# Nanobody mutations against a bacterial CoA-binding domain

Our target was a bacterial protein containing a CoA-binding domain, and the site was a patch of loops flanked by helices.

Target sequence: MIKKENRIVVLGASANPERYSNQAVARLMEKGYDVIPVNPGRPIVHGLPCLAALSDIRDPVDTVTLYVNPEISNKAAEALCALQPRRVIFNPGSENKELEIKLIKQGINTVTACTLVMLRTGQF

Starting nanobody, 124 residues: QVQLVESGGGLVQPGGSLRLSCAASGFTFSDYDMNWVRQPPGKGLEWVSAILKNGKDKYYADSVEGRFTIIRDNDKKMVYLQMTSLKTEDTAVYYCARVPPGDFFGIETTYDPEGQGTQVTVSS

Structure prediction before any mutation:
């Protein structure tokens, strides 16, 4: 329970420090979260090796924050539903109404917001 | 100097097939994930397909899945797009594009053309 509440997945985590997903991993780690970056290219992001897919995650997770475009997130829909996080965050540019509807039907909360802003303002 | 040279386009009837080629030079080809993007008449660029540097992980837009196959040859520094069951909606200029490792799937990833592209026209 405690470990689930602390476990955050960043889908589309980038090794490029100019990307918001890279900065999100760094900020989440700074705040003491247990971060699981996911990227099929398997880069290393702030010292964390990425998992290739959501289906490789073996532990319960609290939040999945999305940094991928809708065509990619649609392909992850079944894995997201199977993971059963408490919430999924759609960052700007990742909005996906079809996926959001599916997640809500599965009892998963959805949030449309910038994760970096939520972290900065204490709303994460 | 980075060069990507697309070829293999042409005029074809609906239901036909074409094989596009992309010759790469001026960078370490095997370090990059490679993509095909297209620009239909009067529209912006749309993503078509990706192949990761390992040559095995392949992704397709929903509109082309089952009809198009992406292939790479790291020794020859080539990317191919085998297109079958072509539709008039596939009419576009096709470009290959490289993405640094770890940037595929990102909402901030751009697929800026570096070559001239190759015209595919599907018309009865």

Everything said here about binding, like every structure, came from prediction rather than measurement. Residues are numbered sequentially along each chain, without an antibody scheme.

At the start, the binder's long CDR3 loop supplied much of the interface. Its F105 lay against target P40, V68 and I72, its I107 against target Y67, V68, G93 and S94, and its D103 and E108 engaged target R19. Outside that loop, binder D62 and E65 formed salt bridges with target K75. We compared each mutant with the parent sequence, meaning the best design up to that point.

## 1. L52N and F104R

In the model, L52N with F104R appeared to leave the nanobody worse at binding. Binder L52 had rested on target P40, while F104 had grazed target N39 and I72. The mutant could not be placed reliably, so a cost from losing hydrophobic contact was only an inference.

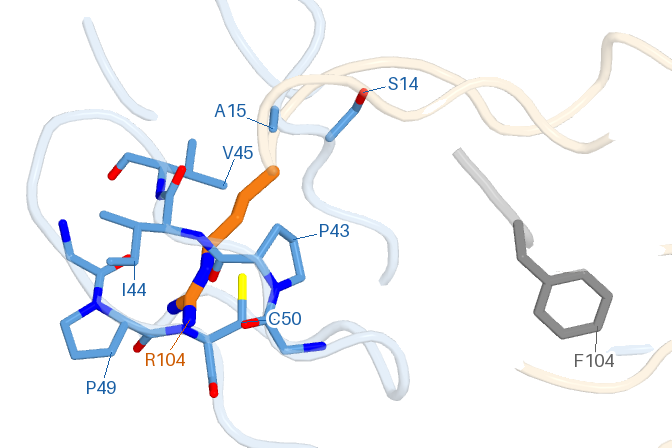
F104R overlaid on the parent pose near target S14, R42 and P43, with the old side chain gray, the new one orange and target residues blue. Here and below, any dashes link polar atoms that lie close in one sampled model; some don't hold up in repeat predictions, and the text doesn't count them.

## 2. G102E and F104H

The predicted effect of G102E and F104H on binding was negative. The backbone of binder G102 had hydrogen-bonded to target N39. Glycine allows turns that other residues resist, which may have mattered, but no trustworthy complex emerged to show it.

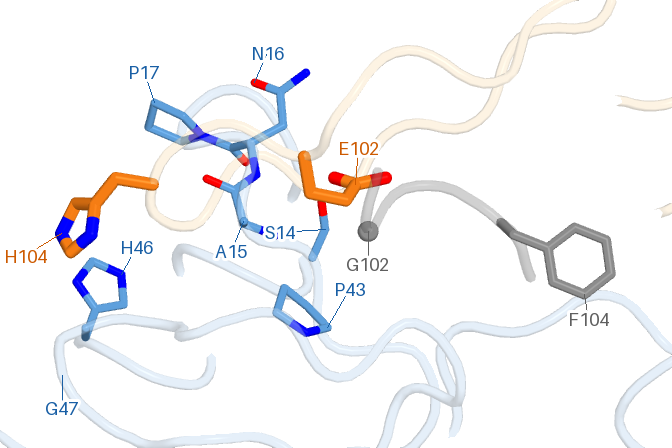
G102E and F104H overlaid on the parent pose, with target S14, N16 and P43.

## 3. K53H and F105L

The K53H and F105L mutant was predicted to be better able to bind. Binder H53 brushed target G41, where lysine had made no lasting contact. Binder L105 kept target P40 and I72, traded V68 for N39, and added a backbone hydrogen bond with N69.

Elsewhere, binder T109 gained a hydrogen bond to target R19, while binder Y59 lost its packing on P40. Perhaps the smaller leucine let the loop settle, although neither mutation was tested alone. Both entered the parent sequence.

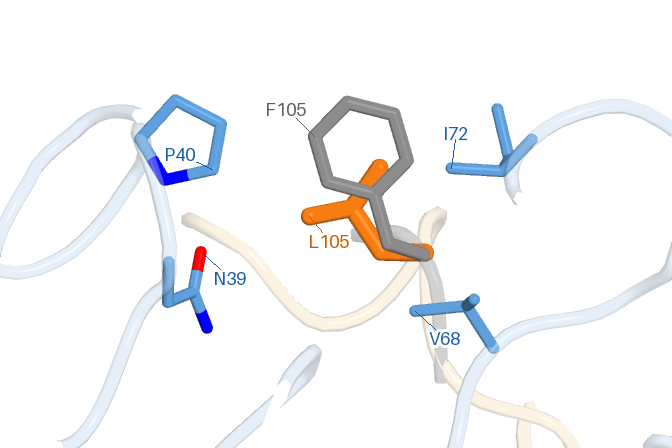
F105L beside target N39, P40, V68 and I72.

## 4. G102V and L105W

Grafting G102V and L105W onto the parent sequence greatly loosened its predicted grip. These binder positions had made backbone hydrogen bonds to target N39 and N69, respectively. Added bulk may have disturbed the loop, but the new arrangement was too uncertain to read.

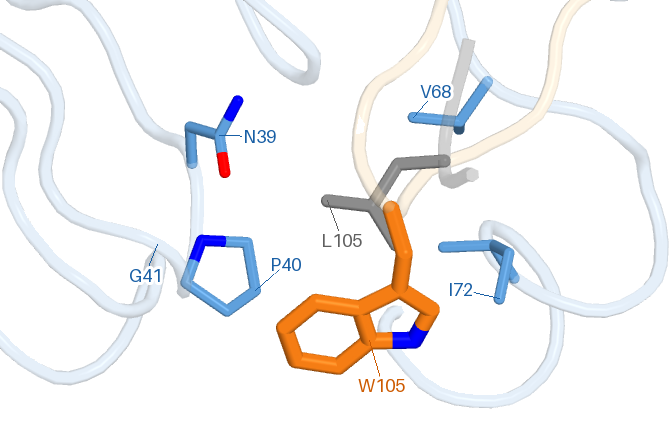
L105W with target N39, P40, V68 and I72.

## 5. D57Y and P100E

In the model, D57Y with P100E appeared to improve binding. Neither original residue had touched the target consistently. Now binder Y57 lay against target P40, E100 formed a salt bridge with target R42, and binder P101 also leaned on that arginine. Aromatic rings suit proline and acids suit arginine, so either could have helped. Both were carried forward.

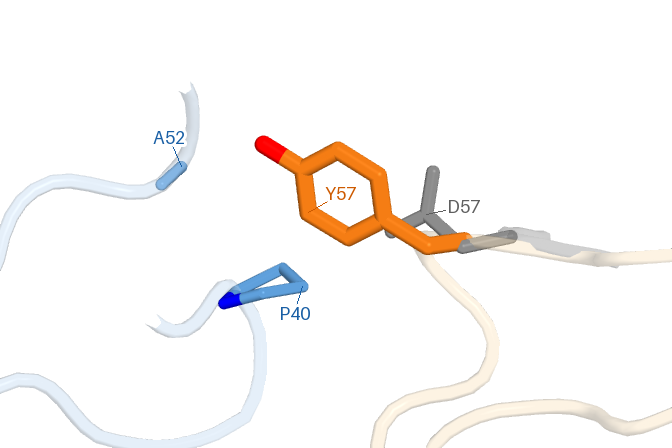
D57Y beside target P40 and A52.

## 6. G102E and F104V

The computed effect of G102E and F104V on binding was strongly negative, and no dependable pose emerged. Binder G102 had only skimmed target N39 and G41, and F104 target N69 and I72. Such light contacts did not explain the loss, though every mutant replacing G102 had fared badly, hinting at a role in loop shape.

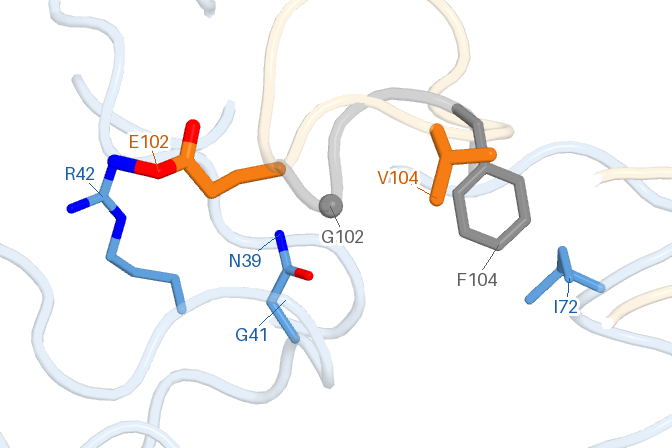
G102E and F104V with target N39, G41, R42 and I72.

## 7. Y59F and I107W

The Y59F and I107W mutant was expected to be far less able to bind. Binder Y59 had lightly touched target P40 and I72, whereas I107 had nestled against target Y67, V68, G93 and S94. Tryptophan may have been too large there, but the mutant's placement remained unresolved.

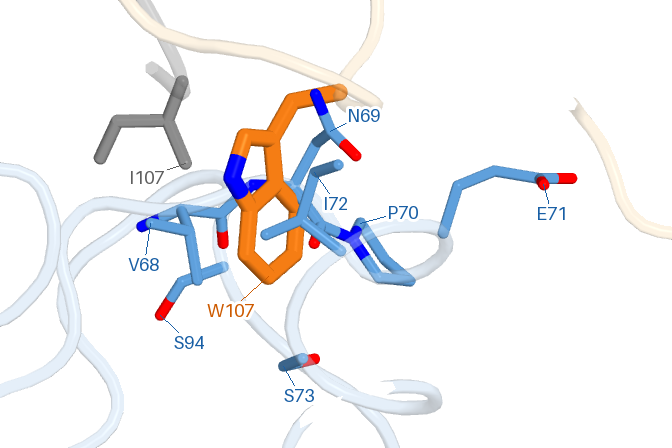
I107W overlaid on the parent pose, with target V68, N69 and S94.

## 8. G106W and I107H

Adding G106W and I107H sharply weakened the modelled grip. Binder W106 pressed on target R19 and Y67, where glycine had made only glancing contacts. H107 kept the backbone bond with target Y67, exchanged V68 for N69 and hydrogen-bonded to the P92 backbone.

However, binder D103 lost its hydrogen bond to target S14, and both D103 and E108 stopped packing against R19. The new contacts seemed to come at the expense of more useful ones.

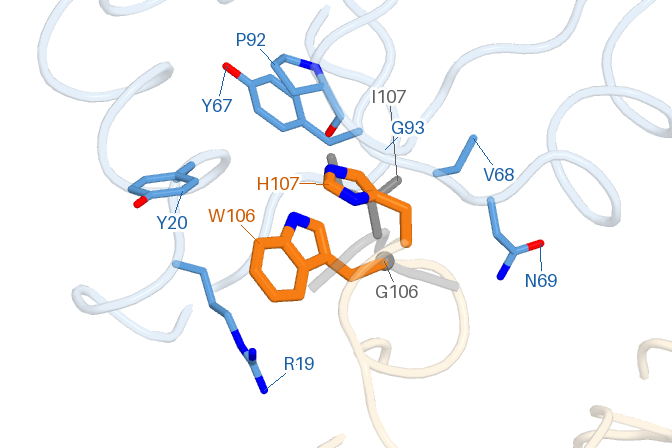
G106W and I107H among target R19, Y67, N69 and P92.

## 9. Y57F and I107P

In the model, Y57F with I107P appeared to leave the nanobody better at binding. Binder F57 still rested on target P40, suggesting that the hydroxyl was dispensable. P107 retained target V68 and G93 but gave up S94 and Y67, including the backbone bond, while binder G106 gained a backbone hydrogen bond to target N69. Proline may have stiffened the loop in a useful shape. Both mutations joined the parent sequence.

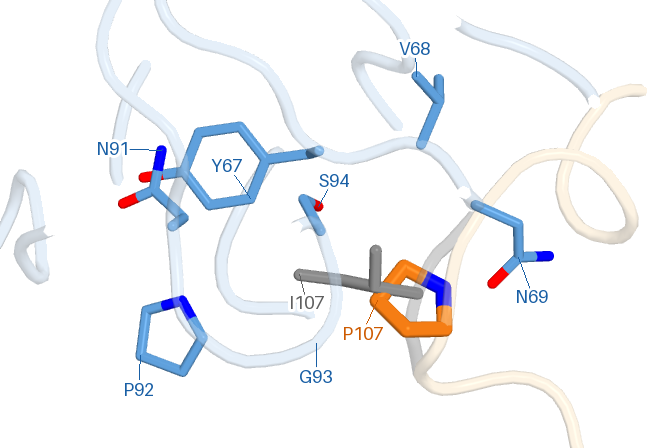
I107P with target Y67, V68, N69 and G93.

## 10. P101V and E108Q

The predicted effect of P101V and E108Q on binding was strongly negative. Binder Q108 preserved glutamate's contacts with target R19 and Y20, but V101 kept only target G41 and let go of R42. Binder E100 lost its salt bridge, and F104 and G106 their backbone bonds to target N69. That suggested P101 had braced the loop, although the lost charge at 108 could also have mattered.

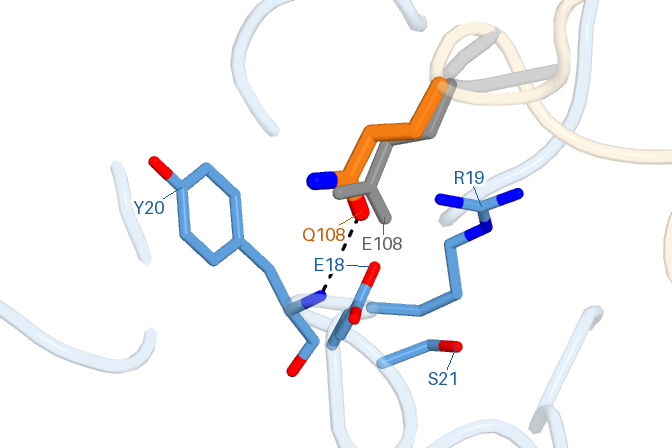
E108Q beside target E18, R19, Y20 and S21.

## 11. F57R and L105V

The F57R and L105V mutant was predicted to bind much less well. Both original residues had covered target P40, and binder L105 had also engaged target I72 and N69. A charged residue and a shorter one plausibly suited this nonpolar patch poorly, but there was no reliable structure to check.

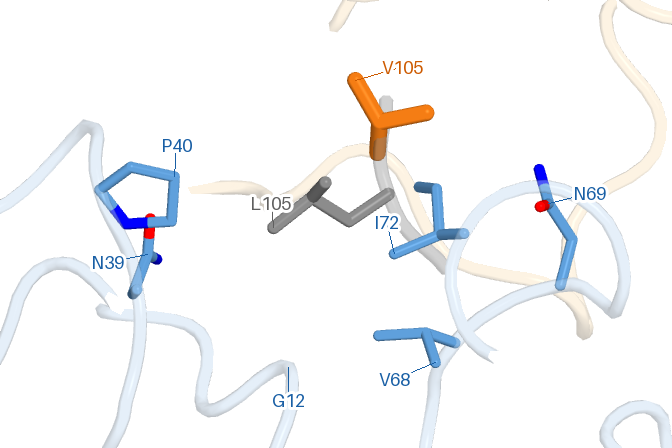
L105V with target P40, V68, N69 and I72.

## 12. P101Q and E108V

Introducing P101Q and E108V greatly loosened the computed grip. Binder Q101 kept its backbone bond to target R42 but lost proline's packing. V108 left target R19 and Y20 and merely brushed N69. Binder L52 and F57 came off target P40 and the E100 salt bridge broke, while new contacts formed with target E71 and N16. The whole binder had apparently shifted.

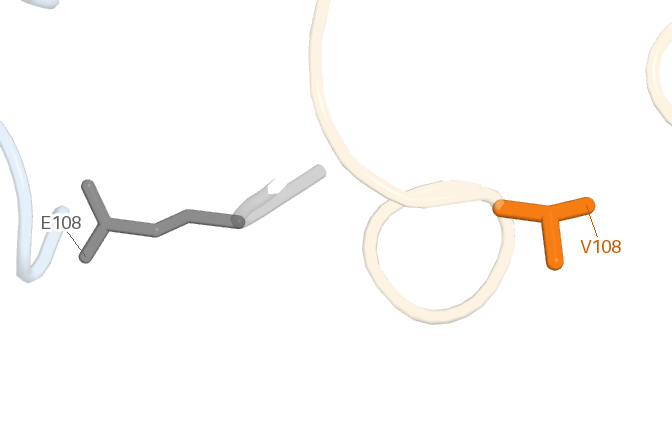
E108V with the parent binder overlaid on the new pose and no target residue near enough to draw.

## 13. E100Q and T109Y

In the model, E100Q with T109Y appeared to make binding far worse. Binder E100 had paired with target R42, and T109 had hydrogen-bonded to target R19. Removing a charge and enlarging a small polar residue may have disrupted both arginine contacts, though the mutant found no convincing position.

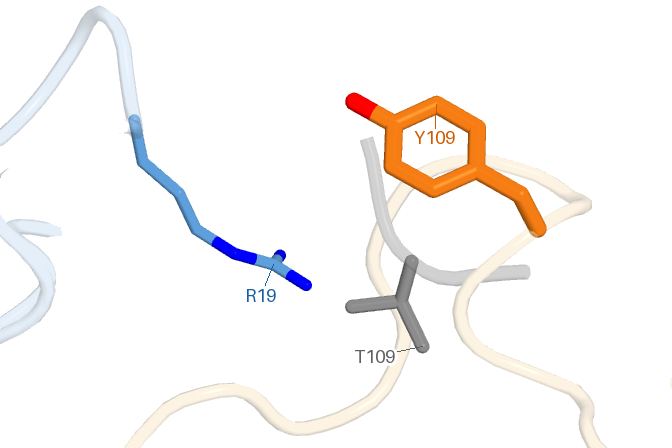
T109Y overlaid on the parent pose beside target R19.

## 14. E100K and P107L

The expected effect of E100K and P107L on binding was strongly negative. Lysine put a positive charge where the binder had paired with target R42, and leucine replaced the rigid ring against target V68 and G93. Repulsion and a slacker loop were reasonable guesses, but the geometry was uncertain.

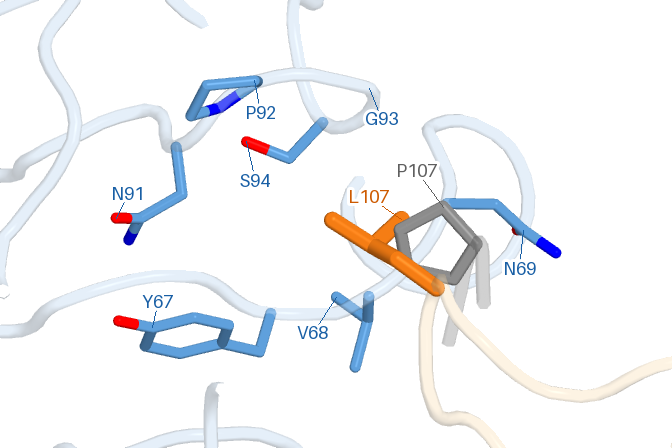
P107L with target Y67, V68, G93 and S94.

## 15. L105W and E108G

The L105W and E108G mutant was predicted to be far less able to bind. Binder W105 retained target P40 and I72 and also reached L11, G12, N39 and V68. Yet G108 lost target Y20 and scarcely met R19, while binder F104 and G106 lost their bonds to target N69. The broader packing apparently did not compensate.

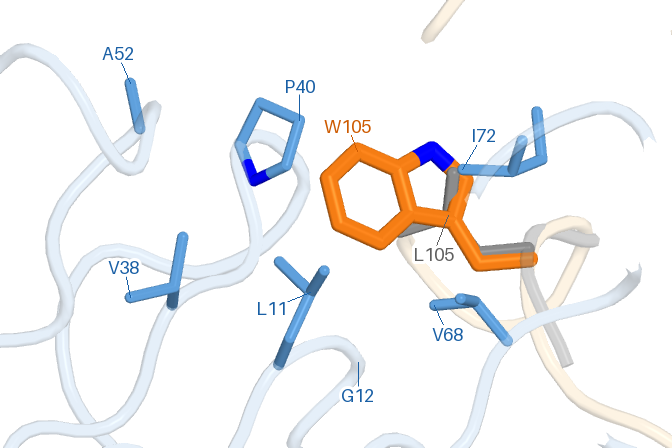
L105W among target L11, G12, P40, V68 and I72.

## What the predictions favored

The best design was mutant 9, carrying K53H, D57F, P100E, F105L and I107P relative to the start. Its predicted binding was far better than the starting nanobody's, with moderate confidence in the interface.

Final sequence: QVQLVESGGGLVQPGGSLRLSCAASGFTFSDYDMNWVRQPPGKGLEWVSAILHNGKFKYYADSVEGRFTIIRDNDKKMVYLQMTSLKTEDTAVYYCARVEPGDFLGPETTYDPEGQGTQVTVSS

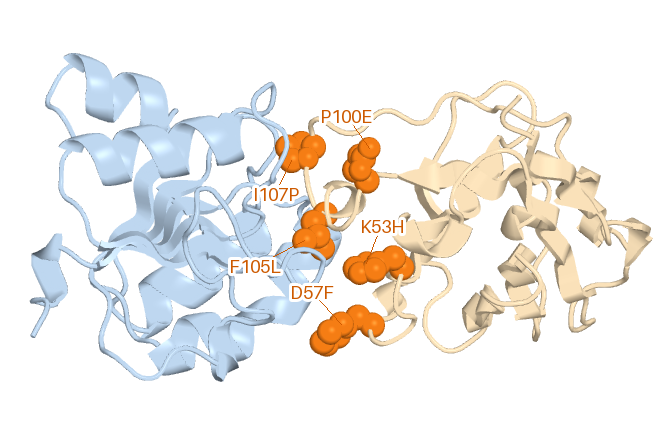
The final complex, with the target pale blue, the binder pale orange and side chains differing from the start as orange spheres.

So what did this target want? Because mutations came in pairs, the preferences at single positions remained inferences. The predictions favored hydrophobic cover for target P40 from binder L52, F57 and a medium-sized L105. They favored acids opposite the target's basic residues: binder E100 at R42, D103 at R19, and D62 and E65 at K75. Binder E108 added packing against target R19 and Y20, and the small polar T109 a hydrogen bond to R19.

They also favored a binder loop with prolines at 101 and 107 and glycines at 102 and 106, presenting its backbone to target N39 and N69. The changes to avoid were large aromatics at 105 through 107, side chains at those glycines, polar replacements around target P40, and loss of the glutamate at binder 100 or 108.